Biochemist: The target is a SiaC family regulatory phosphoprotein domain-containing protein from a Bacteroidota bacterium: MNVLKIDSTDDSPSIYLDAENLVFKIHGVSIPENANATFLPVIEWIDNYCNDIDTLKCEFFFQYLSSSTHTVLFHLLQKLEDLYKKGKNYSILWCYEKPDEDMLKTGINFSGILDIPFEFEPKD

The starting nanobody, numbered sequentially, is: QVQLVESGGGLVQPGGSLRLSCAASGFSINTNAMSWVRQAPGEGFEWVSSINRDGITRDGDSAKGRFTTSRDDAKNTLYLQMSNLQPEDTGVYYCATFYIDDGGDPDLSWGQGTQVTVSS

Predicted starting complex, target first:
């Protein structure tokens, strides 16, 4: 069973995906030089494993997102939405630091154009 | 252009009820997920609830069991029915959504808010 675990850096988030334990967590700062390369392993993991996963709450908790990360993240979220539209019990948990108005707004922006359900969790 | 106008706030006593409205223009509200967000004085923003394009609602912990989000597609209006209000519910309530403009600039449509004050 494949587990994708990547530790955070100063400019890239931590990634912990586990198909057996139904874990999907991406946390931290995302200002990488190449956002596509940073998130490609996540996209490949989704392609390789999520057709066999019927229920998944995908957790995102960012302190900062670059504009290039916004674009890549939207494509990643669309892939999760495709699974939701096939009838799978998929949802997005968008966490944000309570004072971070911009991060909450970012999550609401994505939820406004996607059909996959979003929940928002303020962090103190 | 997209506009969201919140209304229905006011002063109520603890245990009271209010219904907030969010009149939308420039887009059809059933094409977007819509959210209610609030900000207490001196605090950060707290998500209250959302309704997706299919009409399915999700509630934050503070809203569960007390608030109901709904929309009227014919009136292009989002509602928040609040009951059993407590002083902790005091704040400015905003409705929010995302729209895709033709120019490619990201724009969050966020109303000016409506004040809810719960005090004796």
């Amino acid at each position: 069973m494949n587990v994708l675990k990547i530790d955070s850096t100063d400019d890239s988030p931590s990634i912990y995906l586990d198909a057996e334990n139904l874990v999907f967590k991406i946390h931290g700062v995302s200002i990488p030089e190449n956002a596509n390369a940073t998130f490609l392993p996540v996209i490949e993991w989704i392609d390789n494993y999520c057709n066999d996963i019927d229920t998944l709450k995908c957790e995102f908790f960012f302190q900062y997102l670059s504009s290039s990360t916004h674009t890549v993240l939207f494509h990643l979220l669309q892939k999760l939405e495709d699974l939701y539209k096939k009838g799978k019990n998929y949802s997005i948990l968008w966490c944000y630091e309570k004072p971070d108005e911009d991060m909450l707004k970012t999550g609401i922006n994505f939820s406004g154009i996607l059909d996959i359900p979003f929940e928002f969790e303020p962090k103190d | 252009q997209v506009q969201l106008v919140e209304s229905g706030g006011g002063l109520v006593q603890p245990g009271g009820s209010l219904r907030l409205s969010c009149a939308a223009s420039g887009f059809s509200i059933n094409t977007n997920a819509m959210s209610w967000v609030r900000q207490a004085p001196g605090e950060g923003f707290e998500w209250v609830s959302s309704i997706n394009r299919d009409g399915i609602t999700r509630d934050g912990d503070s809203a569960k069991g007390r608030f109901t989000t709904s929309r009227d597609d014919a009136k292009n209006t989002l509602y928040l029915q609040m009951s059993n209000l407590q002083p902790e519910d005091t704040g400015v309530y905003y409705c929010a959504t995302f729209y895709i403009d033709d120019g490619g600039d990201p724009d969050l449509s966020w109303g000016q808010g409506t004040q809810v004050t719960v005090s004796s």

Structural biologist: All structures and binding effects here are computed rather than measured, so they may be mistaken.

Biochemist: What does S35T+L108M, in CDR1 and CDR3, do?

Structural biologist: Predicted binding is essentially unchanged, so the starting design remains the current lead. T35 sits closer against target I108, and M108 reaches target N109 as well as K105. Binder V37 and A96 lose their packing, which may cancel these gains.

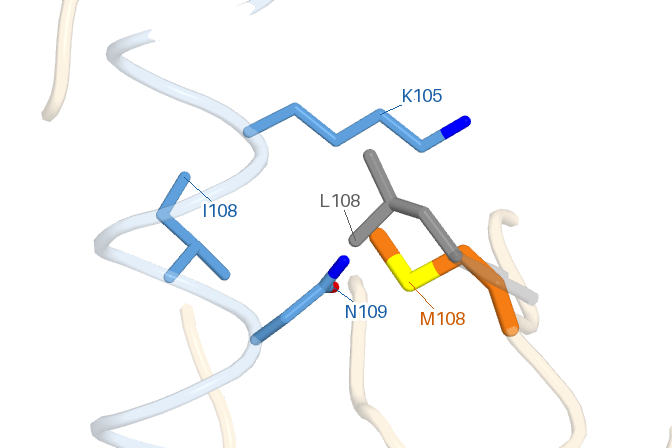
L108M beside target K105, I108 and N109, with the old side chain gray, the new one orange and target residues blue. Dashes in these pictures mark polar contacts in a single prediction; some don't hold up in repeat predictions, and the text doesn't count them.

Biochemist: And F98V+I100D, both in CDR3?

Structural biologist: The modelled interface is about as good, and neither mutation is kept. Valine covers target N109, G112 and I113 as phenylalanine does, suggesting the ring is dispensable. Position 100 has no steady contact either way.

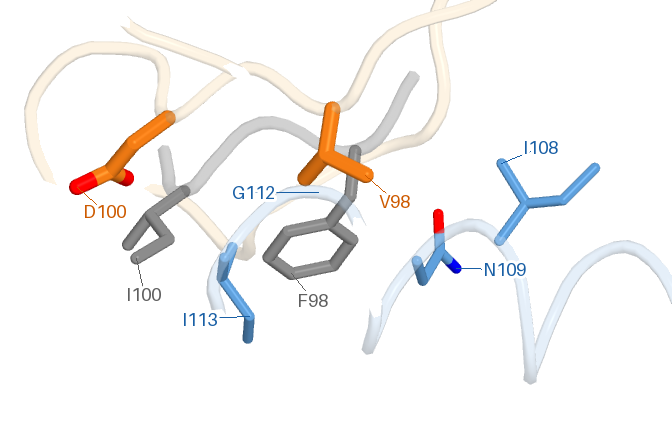
F98V+I100D with target I108, N109, G112 and I113.

Biochemist: What about N32F+A33T in CDR1 with F98G?

Structural biologist: N32F+A33T+F98G is predicted to bind far more tightly and becomes the current lead. F32 lies against target G112 and I113, where asparagine only grazed G112. T33 keeps the backbone hydrogen bond to target G112 and adds bonds to the S111 and L114 backbone. G98 gives up most of its packing, perhaps letting CDR1 settle closer, but the three effects cannot be separated.

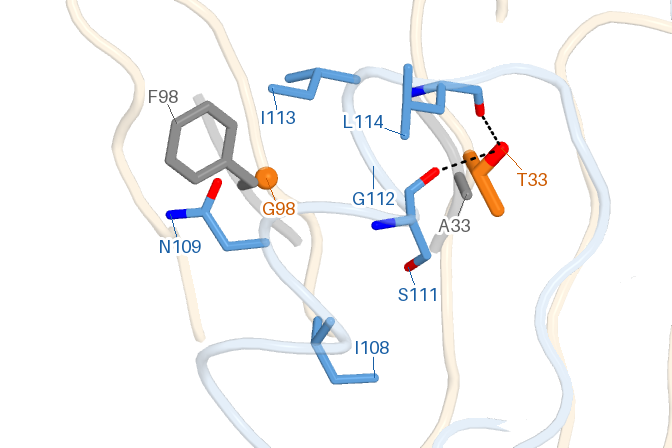
A33T+F98G with target I108, N109 and S111 through L114.

Biochemist: How does S50K+L108A, in CDR2 and CDR3, compare?

Structural biologist: It is much less likely to bind, by the model, and is dropped. No reliable pose emerges. Alanine probably cannot replace leucine's packing against target K105, I108 and N109, while a long, charged lysine may fit poorly near target F120.

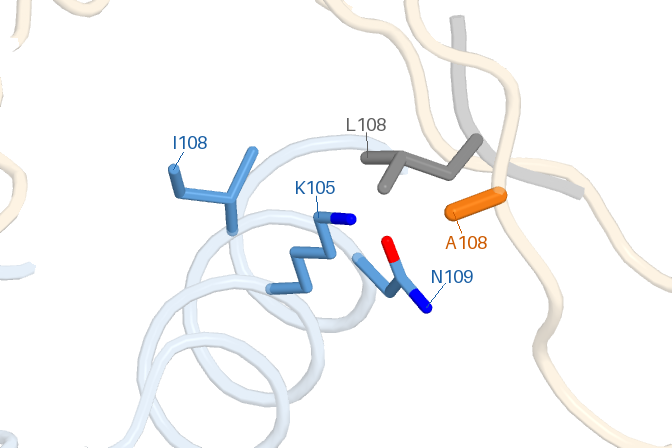
L108A with target K105, I108 and N109.

Biochemist: What happens with S35M+G98I+L108H?

Structural biologist: The modelled interface deteriorates sharply, so the current lead stays. The nanobody adopts another pose, with M35 against target N109, I98 against N109 and I113, and H108 without a steady partner. Added bulk at 35 and 98 may be displacing it.

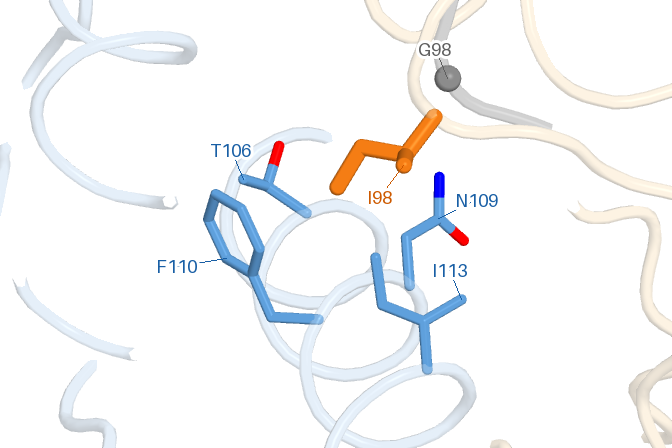
G98I, with the old binder laid onto the new pose, near target T106, N109, F110 and I113.

Biochemist: And T33V+G98E?

Structural biologist: I expect a far weaker binder from these predictions, with no dependable pose, so both are discarded. Valine resembles threonine in shape but lacks the hydroxyl for bonding to the target backbone. Glutamate could also force a charge between the target's nonpolar I108 and I113.

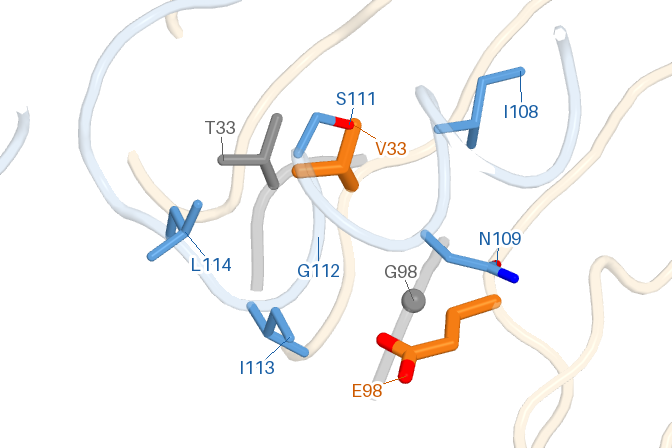
T33V+G98E with target I108, N109 and S111 through L114.

Biochemist: What comes of F32L with T97Y+P106L in CDR3?

Structural biologist: Predicted binding is much weaker, and none is kept. L106 gains packing against target N109, F110 and I113, but L32 only brushes G112, Y97 has no steady contact, and binder T33 loses its bond to target L114. Replacing a rigid proline may also loosen the loop.

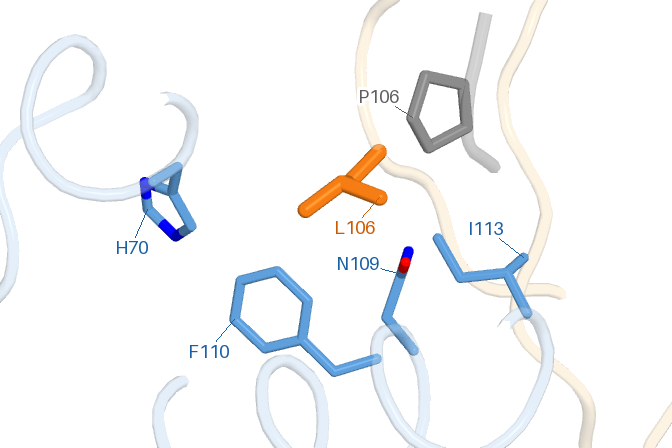
P106L with target H70, N109, F110 and I113.

Biochemist: How does Y99N+L108Y in CDR3 fare?

Structural biologist: It is predicted to bind more weakly and is set aside. N99 gains a backbone hydrogen bond to target N109, but Y108 loses leucine's hold on target K105, I108 and N109. A flat ring may suit that helix surface poorly.

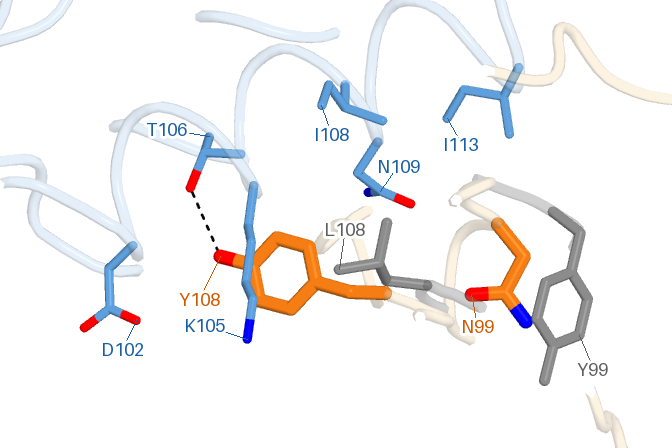
Y99N+L108Y with target D102, K105, T106, I108, N109 and I113.

Biochemist: And F32Y+T97W?

Structural biologist: The modelled interface deteriorates, leaving the current lead in place. Y32 keeps the contacts with target G112 and I113, so I suspect the bulky W97, which merely skims target N109. Binder T33 loses its bond to target L114, and binder L108 its packing against target I108.

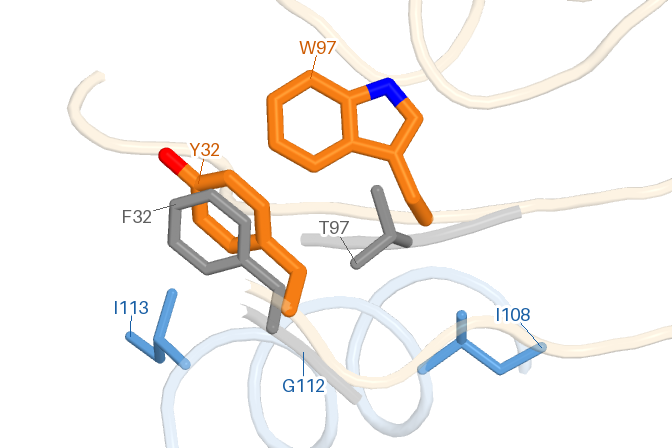
F32Y+T97W with target I108, G112 and I113.

Biochemist: What does S50I+Y99L give?

Structural biologist: It is expected to be a weaker binder and is not kept. Though hydrophobic, I50 only grazes target S111, F118 and F120, and L99 makes similarly light contact with N109 and I113. Binder F32 meanwhile loses its packing against target G112.

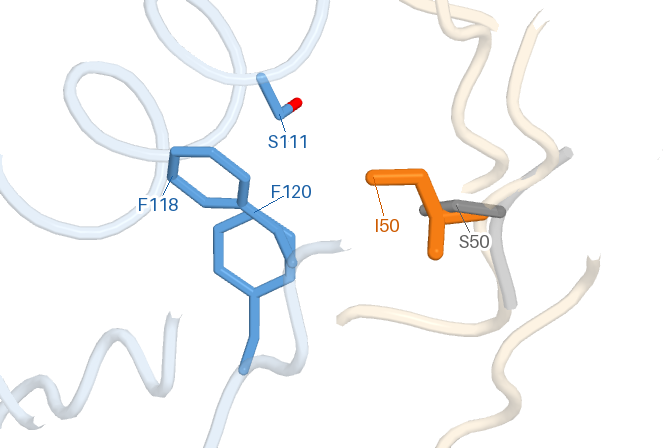
S50I with target S111, F118 and F120.

Biochemist: What about N52G in CDR2 plus D101N in CDR3?

Structural biologist: Predicted binding is stronger, making this the current lead. The contacts don't explain it: G52 gives up faint contacts with target Y84 and D115, position 101 has no steady partner, and binder F32 loses packing against target I113. Extra loop freedom or one less negative charge might help.

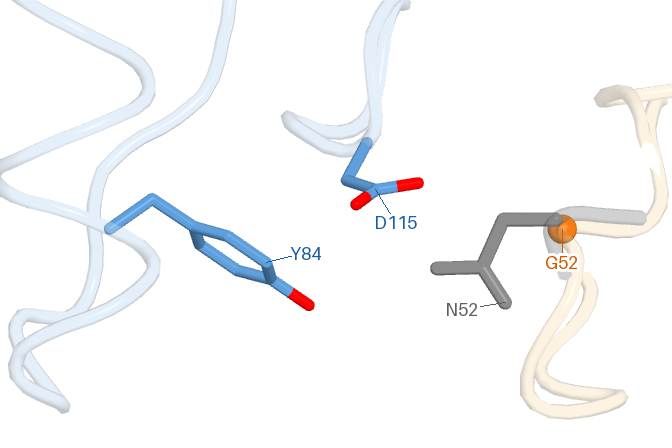
N52G with target Y84 and D115.

Biochemist: And T33S with R58F in CDR2?

Structural biologist: This design is less likely to bind, by the model, so both are dropped. S33 preserves the hydrogen bonds to target S111 and G112. F58 keeps contact with target P117 but loses E119, and a nonpolar ring may be a poor neighbor for that acid.

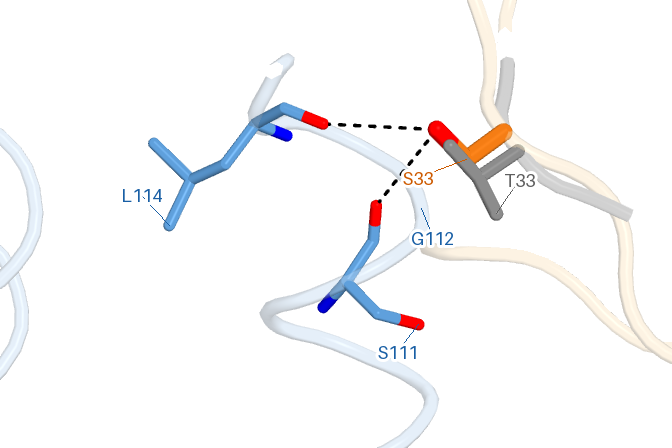
T33S with target S111, G112 and L114.

Biochemist: What is the effect of S35L+T97A?

Structural biologist: It is predicted to bind much more weakly, and the current lead stands. L35 gains packing against target I108 and F120, but A97 loses threonine's light contacts. Binder R58 and L108 lose packing against target E119 and N109 respectively, so the larger residue may wedge the surfaces apart.

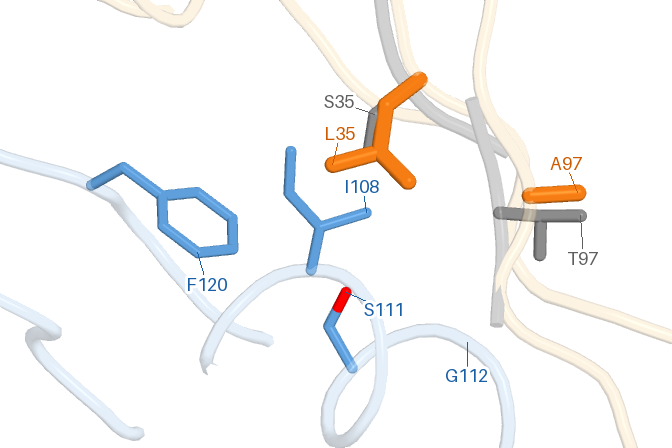
S35L+T97A with target I108, S111, G112 and F120.

Biochemist: How about R53T+R58H, both in CDR2?

Structural biologist: The modelled interface improves, and this becomes the current lead. T53 gives up a salt bridge to target D115, but also removes a positive charge close to target K85, possibly relieving repulsion. H58 keeps contact with target P117 while losing E119, and binder F32 regains target I113.

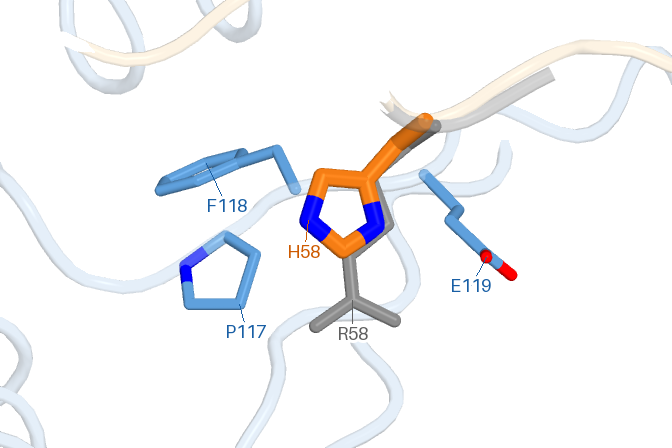
R58H with target P117, F118 and E119.

Biochemist: What does S50I+T53Y+D107W do?

Structural biologist: Predicted binding is far weaker, with no trustworthy pose, so all three are discarded. Each adds bulk: position 50 near target F120, 53 near target D115, and 107 where the current lead has a backbone hydrogen bond to target N109. Crowding is plausible, but I cannot single out one site.

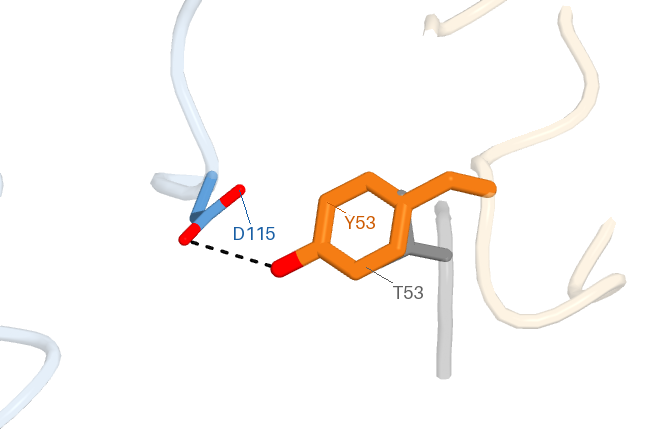
T53Y with target D115.

Biochemist: And I56T+D107E, in CDR2 and CDR3?

Structural biologist: It is about equally likely to bind, by the model, and the current lead stays. Position 56 has no steady contact before or after. E107 loses the hydrogen bond to target N109, suggesting that bond is not essential.

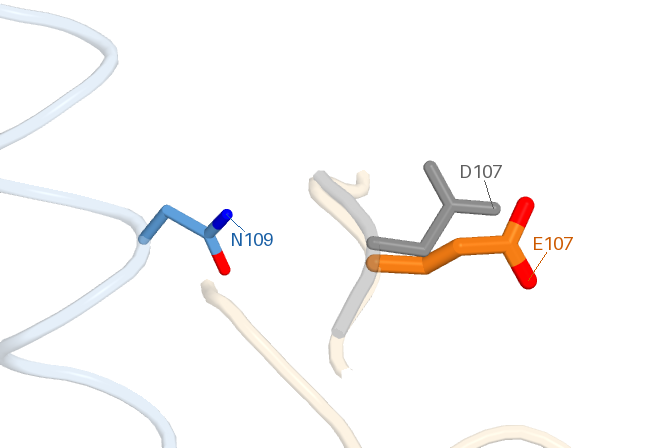
D107E with target N109.

Biochemist: What about F32L+T33S+D107N?

Structural biologist: The modelled interface holds roughly level, and none is adopted. L32 only brushes target G112 and I113, S33 keeps just the backbone bond to G112, and N107 loses the bond to target N109. The contacts don't explain why these losses cost so little.

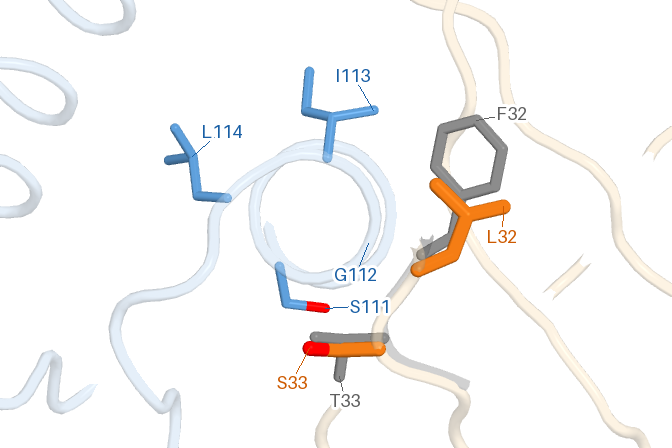
F32L+T33S with target S111, G112, I113 and L114.

Biochemist: And T31S+I100L, in CDR1 and CDR3?

Structural biologist: Predicted binding is about the same, so neither is kept. S31 skims target G112 as threonine does. L100 keeps target I113 and also reaches F74, without evident benefit.

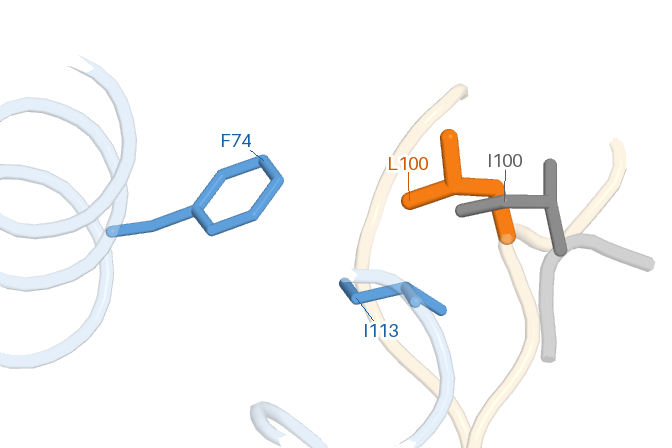
I100L with target F74 and I113.

Biochemist: Which design comes out best overall?

Structural biologist: The one carrying N32F+A33T+N52G+R53T+R58H+F98G+D101N, which has a confidently modelled interface and is predicted to bind far more tightly than the start: QVQLVESGGGLVQPGGSLRLSCAASGFSINTFTMSWVRQAPGEGFEWVSSIGTDGITHDGDSAKGRFTTSRDDAKNTLYLQMSNLQPEDTGVYYCATGYINDGGDPDLSWGQGTQVTVSS

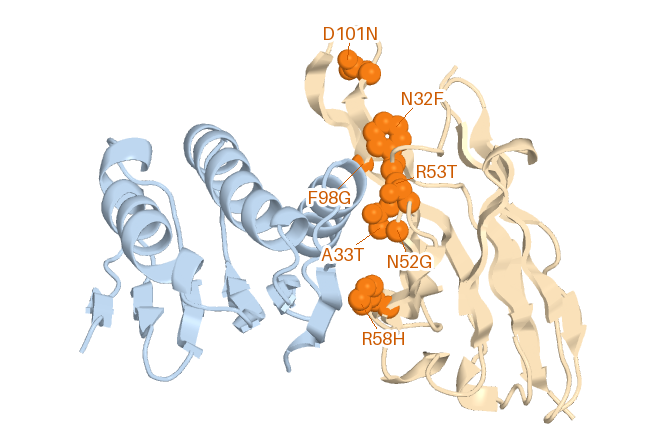
The whole final complex, target pale blue and binder pale orange, with side chains that differ from the start as orange spheres.

Biochemist: What does this target want from a binder?

Structural biologist: The predictions favor nonpolar cover over the end of the target helix at G112 and I113, supplied by binder F32, I100 and P106, with a small hydroxyl residue at 33 bonding to the exposed backbone. They favor an aliphatic chain at binder 108, leucine or perhaps methionine, against target K105, I108 and N109. Framework F45, W47 and W110 extend the interface across target Y96, E101, L104, K105, E119 and F120, though none is varied here.

In CDR2, they favor G52, T53 and H58, the last against target P117, and the salt bridge to target D115 appears dispensable. They also favor small residues at binder 35, 50 and 98, and threonine at 97. Bulk at 35, 50 or 97, charge at 98, and alanine or a ring at 108 look best avoided, although each appears only alongside other mutations.